The target was a bacterial chorismate mutase.

Target sequence: MVRGIRGAIDTPENTEKAILDSSEKLLRKMLELNQIETEAIAAIFFSLTPDLNATFPAKAARRMGLINVPLLHMQEIAVPEMMQRVIRILILANLNSDQRDIRHVYLENARQLRPDIAWEEEK

Starting binder sequence: SSEEEERRELEEEFGEIIQALKANGYKVYVEDDFFDHFKGAEDLREFLAAFRRALKEEGMIVELESQ

Backbone model:
Amino acid sequence: MVRGIRGAIDTPENTEKAILDSSEKLLRKMLELNQIETEAIAAIFFSLTPDLNATFPAKAARRMGLINVPLLHMQEIAVPEMMQRVIRILILANLNSDQRDIRHVYLENARQLRPDIAWEEEK
Amino acid sequence: SSEEEERRELEEEFGEIIQALKANGYKVYVEDDFFDHFKGAEDLREFLAAFRRALKEEGMIVELESQ
């Protein structure tokens, strides 16, 4: 069954290094917490707030060796008062987990975006 | 075959979703080999259902018929 795993992180600046490092950090955490094998990934979607345009965050997935995974990226519509420098990832993966057992990952300042669904480590 | 025909229809449906996103101001980039990872029509159908649900949950504006 295909399940959606959500995540977000904000990045310190609009540079290629910061975008790719933040994207990899978030993506790696999402895969680890949900025990997602590469072969189970149906697709990965990235989105950026409009103030991030230095590179494609999908390049971070390629850096991690995800070369056979379908990737799509989008730039978000600007909305007043939206949180700045946010990278969002949606993983669609074939999992047997119940929808409520999915561990959604919100890192750095993006932890404020979905406190209702964000999985929290005790440490 | 009917499976091959259904797969083609599902691929067109995905393309319509992408065009709707672009029409609503999203800049969307899809890799050329995107569909190569789907074994058959059932896999693609299940993916599309999940994709439509994910877009709706994220609040993205999509001007498509929900089916």

All structures and changes in binding described here were predicted by computer, and none was measured in the lab.

The first variant, V28F in the binder's strand, ranked worse than the starting design. Phenylalanine put a large ring in place of a small, branched side chain that generally suits strands. Neither design had a reliable placement on the target, so contacts could not explain the drop. The starting design remained the template, the best design so far and the basis for new replacements.

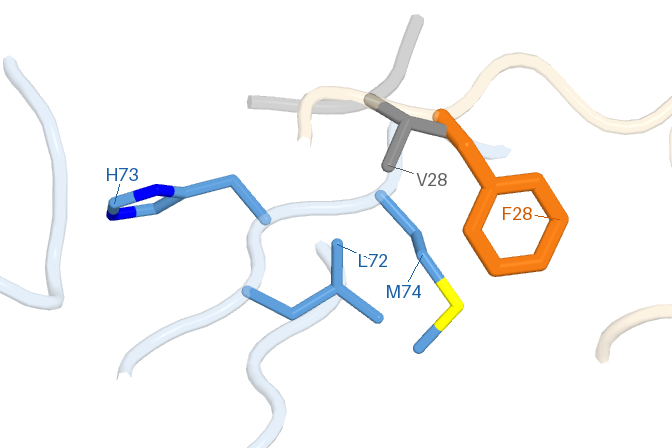
V28F beside target L72, H73 and M74, with the old side chain in gray, the new one in orange and the target's residues in blue. Here and below, any dashes link polar atoms that lie close in one sampled model; the description keeps to bonds found in a majority of the models.

Y26L+V28S, in a binder loop and the adjoining strand, also ranked worse. The pair removed an aromatic ring at position 26 and made position 28 small and polar. Less nonpolar surface may have been a handicap, but the binding position was uncertain before and after, and neither replacement could be blamed alone.

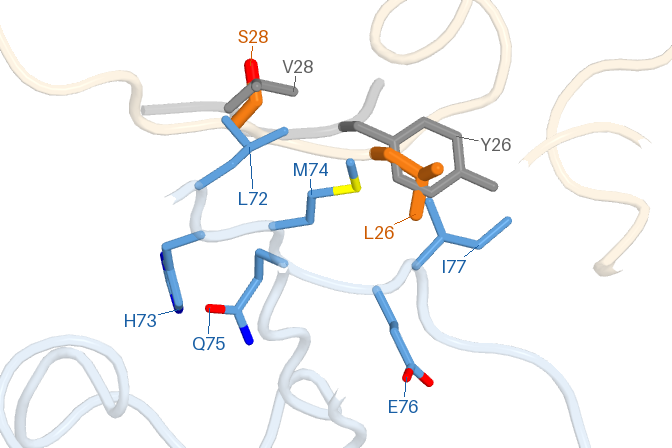
Y26L+V28S alongside the target stretch from L72 to I77.

With E46D, in the binder's second helix, the ranking was essentially unchanged. Aspartate kept the negative charge on a side chain one carbon shorter. In the variant it only grazed target V2, while the template offered no dependable contacts for comparison. The replacement was not kept.

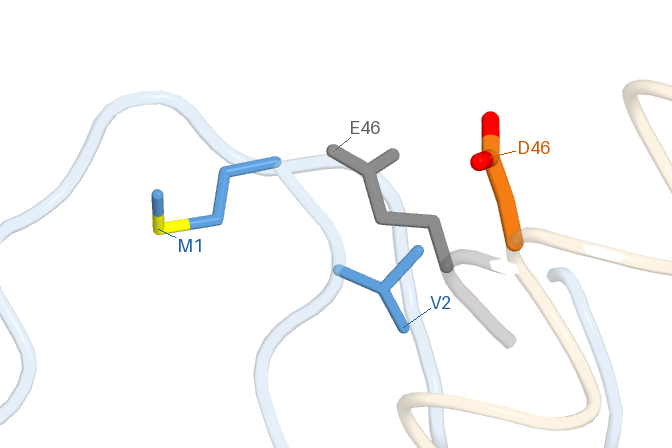
E46D with target M1 and V2.

E58M+M60L, at the end of the binder's second helix and in the loop beyond it, ranked level with the template. One replacement exchanged an acid for a flexible nonpolar side chain, and the other swapped methionine for branched leucine. The binder still had no well-defined position on the target, and the template stood.

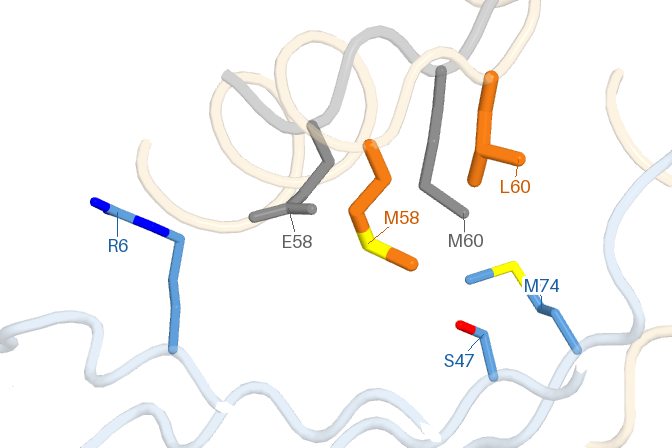
E58M+M60L with target R6, S47 and M74.

The variant L21K+F38L made no appreciable difference either. It put a positive charge in the binder's first helix and reduced a loop aromatic to leucine. With both complexes uncertain, the tie said little about what these positions could contribute to a settled interface.

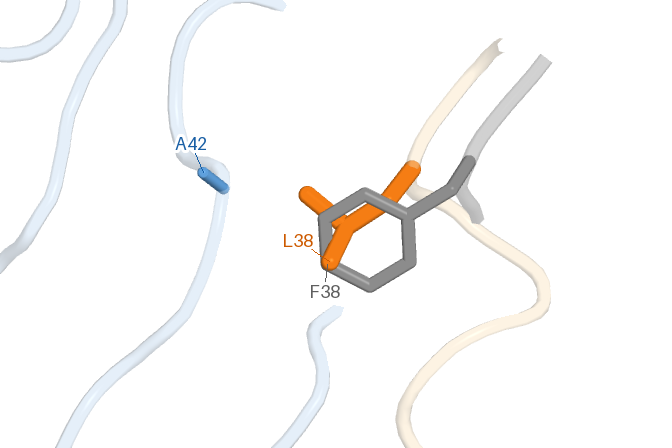
F38L near target A42.

F34Y+E57I ranked worse than the template. A ring in a binder loop gained a hydroxyl, and an acid in the second helix became isoleucine, whose branching near the backbone is generally less favorable in helices. No trustworthy contacts were available to show which change mattered.

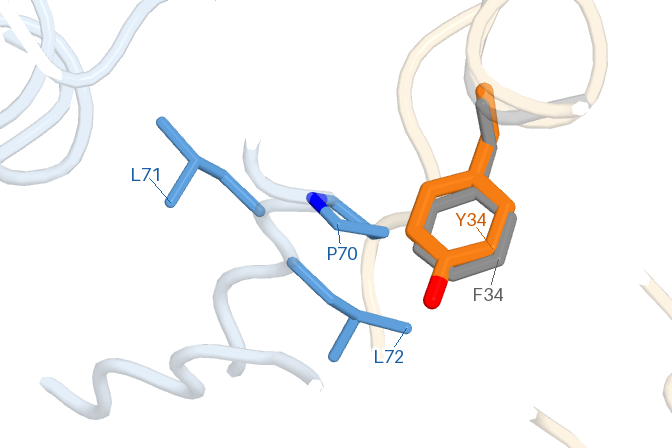
F34Y near target P70, L71 and L72, with the old binder laid onto the new pose.

A54E, in the binder's second helix, ranked better and became the template. Where the alanine design had lacked a reliable placement, binder E54 lay against target G4 and L90 and formed a salt bridge with target R6. Glutamate offers a short nonpolar stem and a charged tip, a plausible match for a site with a leucine next to an arginine. This replacement was made alone, so the gain belonged to it, and the charge pair probably helped fix the binder's position.

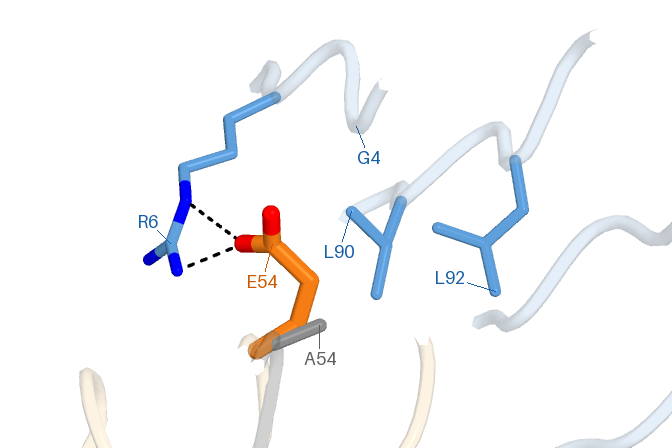
A54E among target G4, R6, L90 and L92.

Y29W+M60Y ranked far better than that template. In the binder's strand, Y29 had rested on target F56 and H73, with a hydrogen bond between its backbone and that of H73. The larger tryptophan kept all of this and also reached target Q75. In the binder's loop, M60 had touched only target M74, whereas tyrosine packed against target F45, M74 and E76 and hydrogen-bonded to S47 and E76. A ring with a polar tip seemed well suited to this partly nonpolar, partly polar patch.

Elsewhere, binder L21 gained contact with target M74, and binder Y26 with M74 and I77, while binder K27, V28 and F47 each lost some packing. Either aromatic, or both, could have produced the improvement, and both were carried forward.

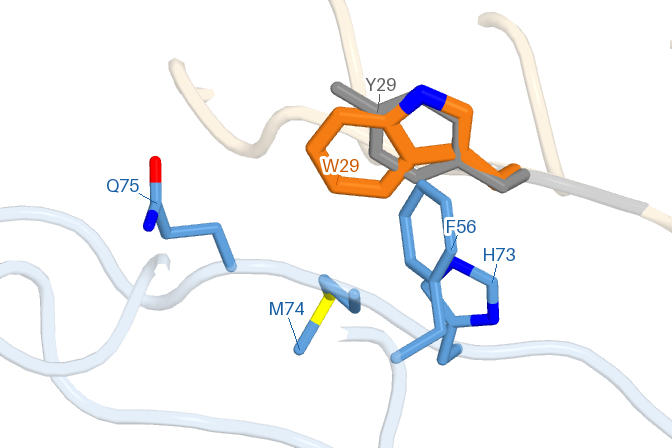
Y29W against target F56, H73, M74 and Q75.

The double reversion W29Y+E54A ranked far worse. Binder position 29 lost its reach to target Q75, and alanine at 54 kept target L90 but gave up G4 and the salt bridge to R6. Binder E57 paired with that arginine instead, evidently without making up the loss. The backbone hydrogen bond from binder E31 to target L71 also disappeared, as did the packing of binder L21 and Y26 on target M74. Thus Y60, which was still present, could not sustain the template's ranking by itself.

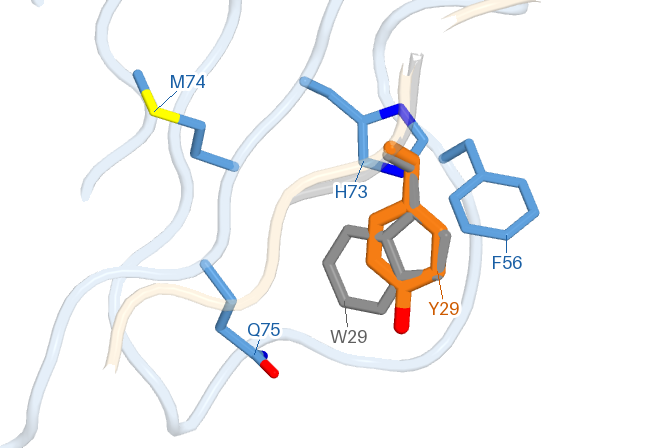
W29Y beside target F56, H73, M74 and Q75.

F51N+E57R, both in the binder's second helix, ranked far worse as well. In the template, F51 sat among target F45, L72 and L92, and E57 lay against target R6. The variant could no longer be placed reliably. Small, polar asparagine probably left the hydrophobic patch poorly covered, and the new arginine may have repelled the target's own, although the two effects were not separated.

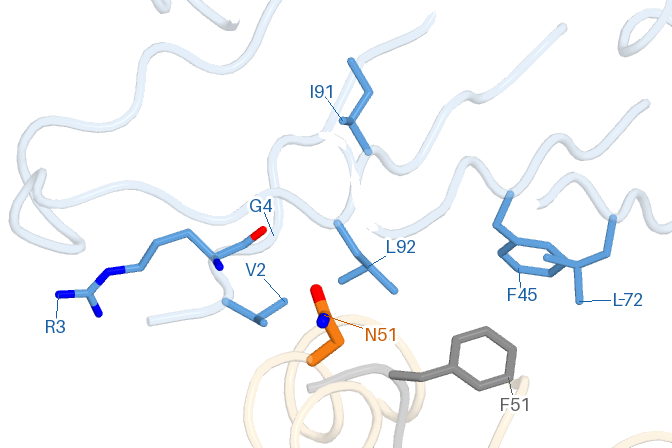
F51N with target residues including F45, L72 and L92, with the variant laid onto the earlier design's pose.

For I18S+E46D, the ranking was again far worse. I18, in the binder's first helix, had only brushed target L72, and serine made no lasting contact. Position 46 kept its light touch on target V2 but lost that on N94. Farther away, binder E31 lost its backbone bond and packing with target L71, and binder F34 left target L72, although other contacts formed. One possibility was that isoleucine had supported the binder's own fold and so held these loop residues in place.

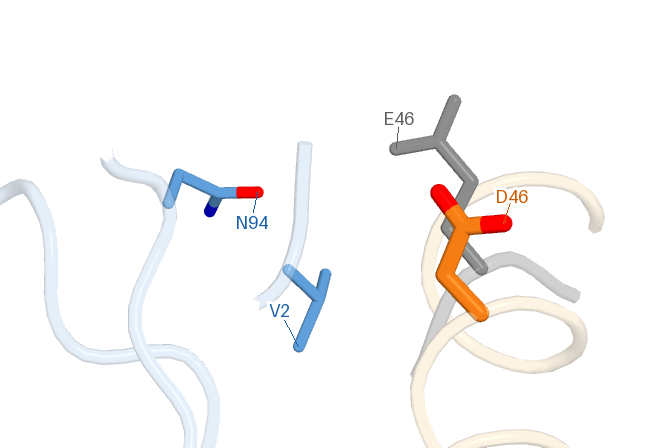
E46D near target V2 and N94.

N24Q, in the binder's first helix, left the ranking about where it was. The amide side chain grew by one carbon and still only skimmed target I77. Small shifts elsewhere, including a new salt bridge from binder E57 to target R6 and lost packing between binder F51 and target L72, brought no net benefit. The template was retained.

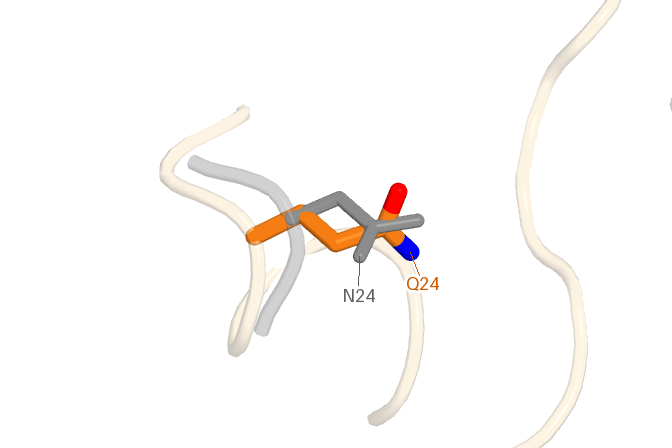
N24Q, with no target residue close enough to be drawn.

The pair K27Y+E46V ranked far worse than the template. Position 27, in the binder's strand, kept its backbone hydrogen bond to target Q75, and valine at 46 packed against target V2 where glutamate had only grazed it. Binder W29, however, lost its packing on Q75. These modest changes did not account well for so large a drop. The new ring may have disturbed W29, or valine may have suited the helix poorly.

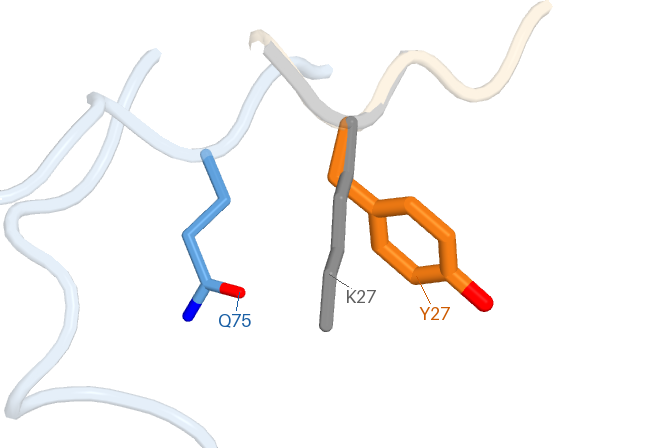
K27Y next to target Q75.

E46D+K56V, both in the binder's second helix, ranked better, and the pair entered the template. The contacts gave no clear reason: D46 stayed in marginal contact with target V2 and lost N94, while position 56 had no persistent target partner as lysine or valine. E46D alone had been neutral, but in the starting design, so credit could not safely go to K56V. Its presence in an improved variant did suggest that I18S had been the harmful part of I18S+E46D.

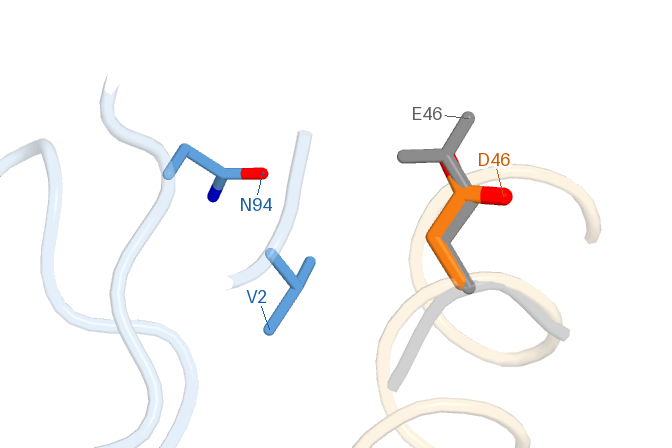
E46D shown with target V2 and N94.

E31Y+F51Y ranked far worse than the updated template. In the binder's loop, Y31 kept the backbone bond to target L71 and packed against target A58, R62 and L71, but the glutamate's salt bridge to R62 was gone. In the second helix, Y51 held on to target F45 and L92 but lost L72. Binder F14 and F34 also came off L72, although binder V28 gained it. Losing the charge pair, pushing a hydroxyl into a nonpolar patch, or both probably outweighed the added packing.

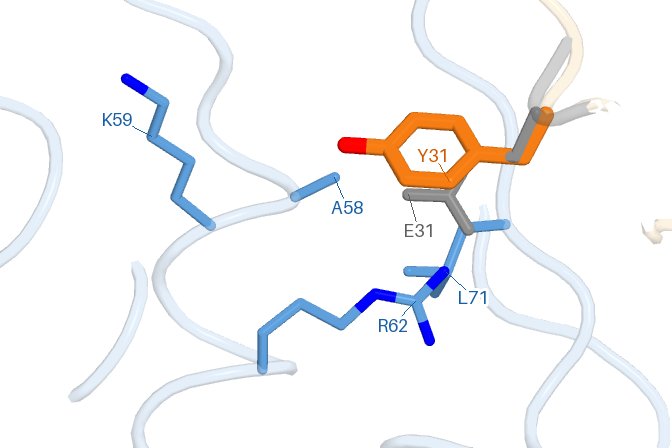
E31Y with target A58, K59, R62 and L71.

V62P+E65A ranked on a par with the template and was not adopted. Both positions lay in the binder's C-terminal tail and had no stable contact with the target before or after. That probably explained why stiffening the backbone and removing a charge mattered so little.

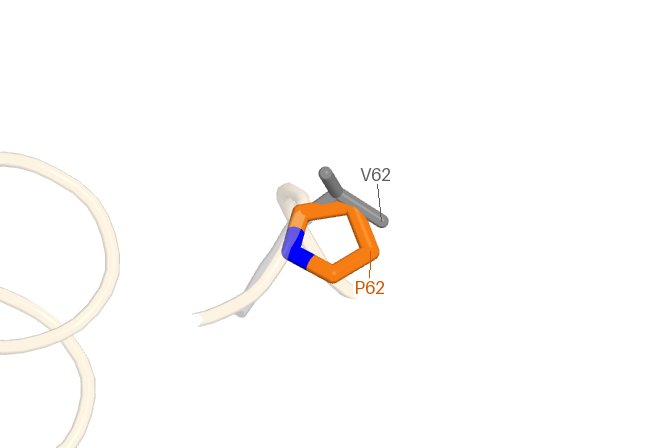
V62P, with no target residue near enough to be shown.

With E13R+G15D, in the binder's first helix, the ranking again held steady. One replacement reversed a charge and the other added an acid in place of glycine. Neither position engaged the target in either design, consistent with their tolerance, and the template stayed as it was.

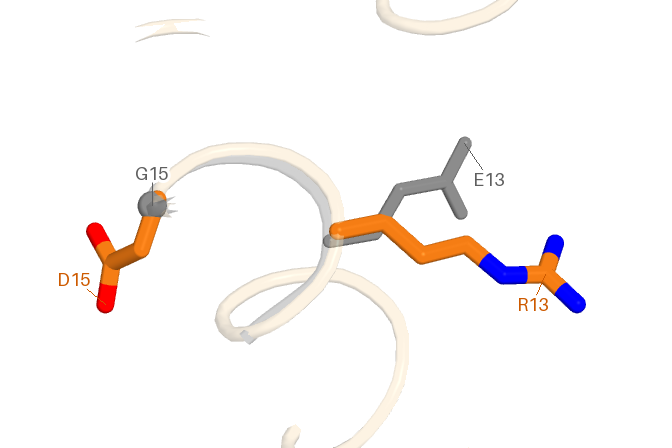
E13R+G15D, with no target residue within drawing distance.

The best design overall carried Y29W+E46D+A54E+K56V+M60Y. It ranked far better than the starting design, and its interface was predicted with confidence.

Final binder sequence: SSEEEERRELEEEFGEIIQALKANGYKVWVEDDFFDHFKGAEDLRDFLAAFRRELVEEGYIVELESQ

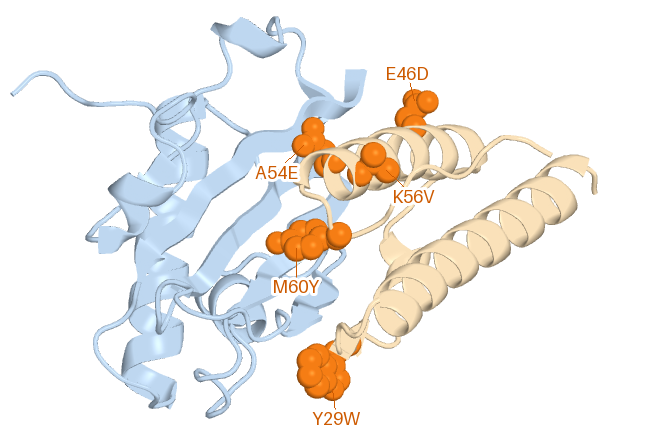
The whole final complex, with the target in pale blue, the binder in pale orange and the side chains that differ from the start as orange spheres.

Taken together, the predictions favored a binder that paired its backbone with a target strand and covered the nonpolar surface beside it. Binder K27, W29 and E31 made backbone hydrogen bonds to target Q75, H73 and L71, respectively. Hydrophobic binder residues supplied the cover: F14, V30 and F34 on target L72; L21, Y26 and V28 on target M74; and F47, F51 and L55 across target A43, F45 and L92. Binder H37 and F38 extended the interface to the target loop at P70. Large aromatics at binder positions 29 and 60 were favored as a pair, with tryptophan spanning target F56 and Q75, and tyrosine both packing on target F45 and M74 and hydrogen-bonding to E76.

The predictions also favored acids facing the target's arginines, most clearly binder E54 at target R6, joined there by binder E58, and with binder E31 at target R62. The changes to avoid, each seen only alongside another replacement, were polar groups at binder positions 18 and 51, loss of the acid at 31, a positive charge at 57, and tyrosine at 27 combined with valine at 46. Binder positions 13, 15, 24, 62 and 65 accepted the replacements tried with little change in predicted binding.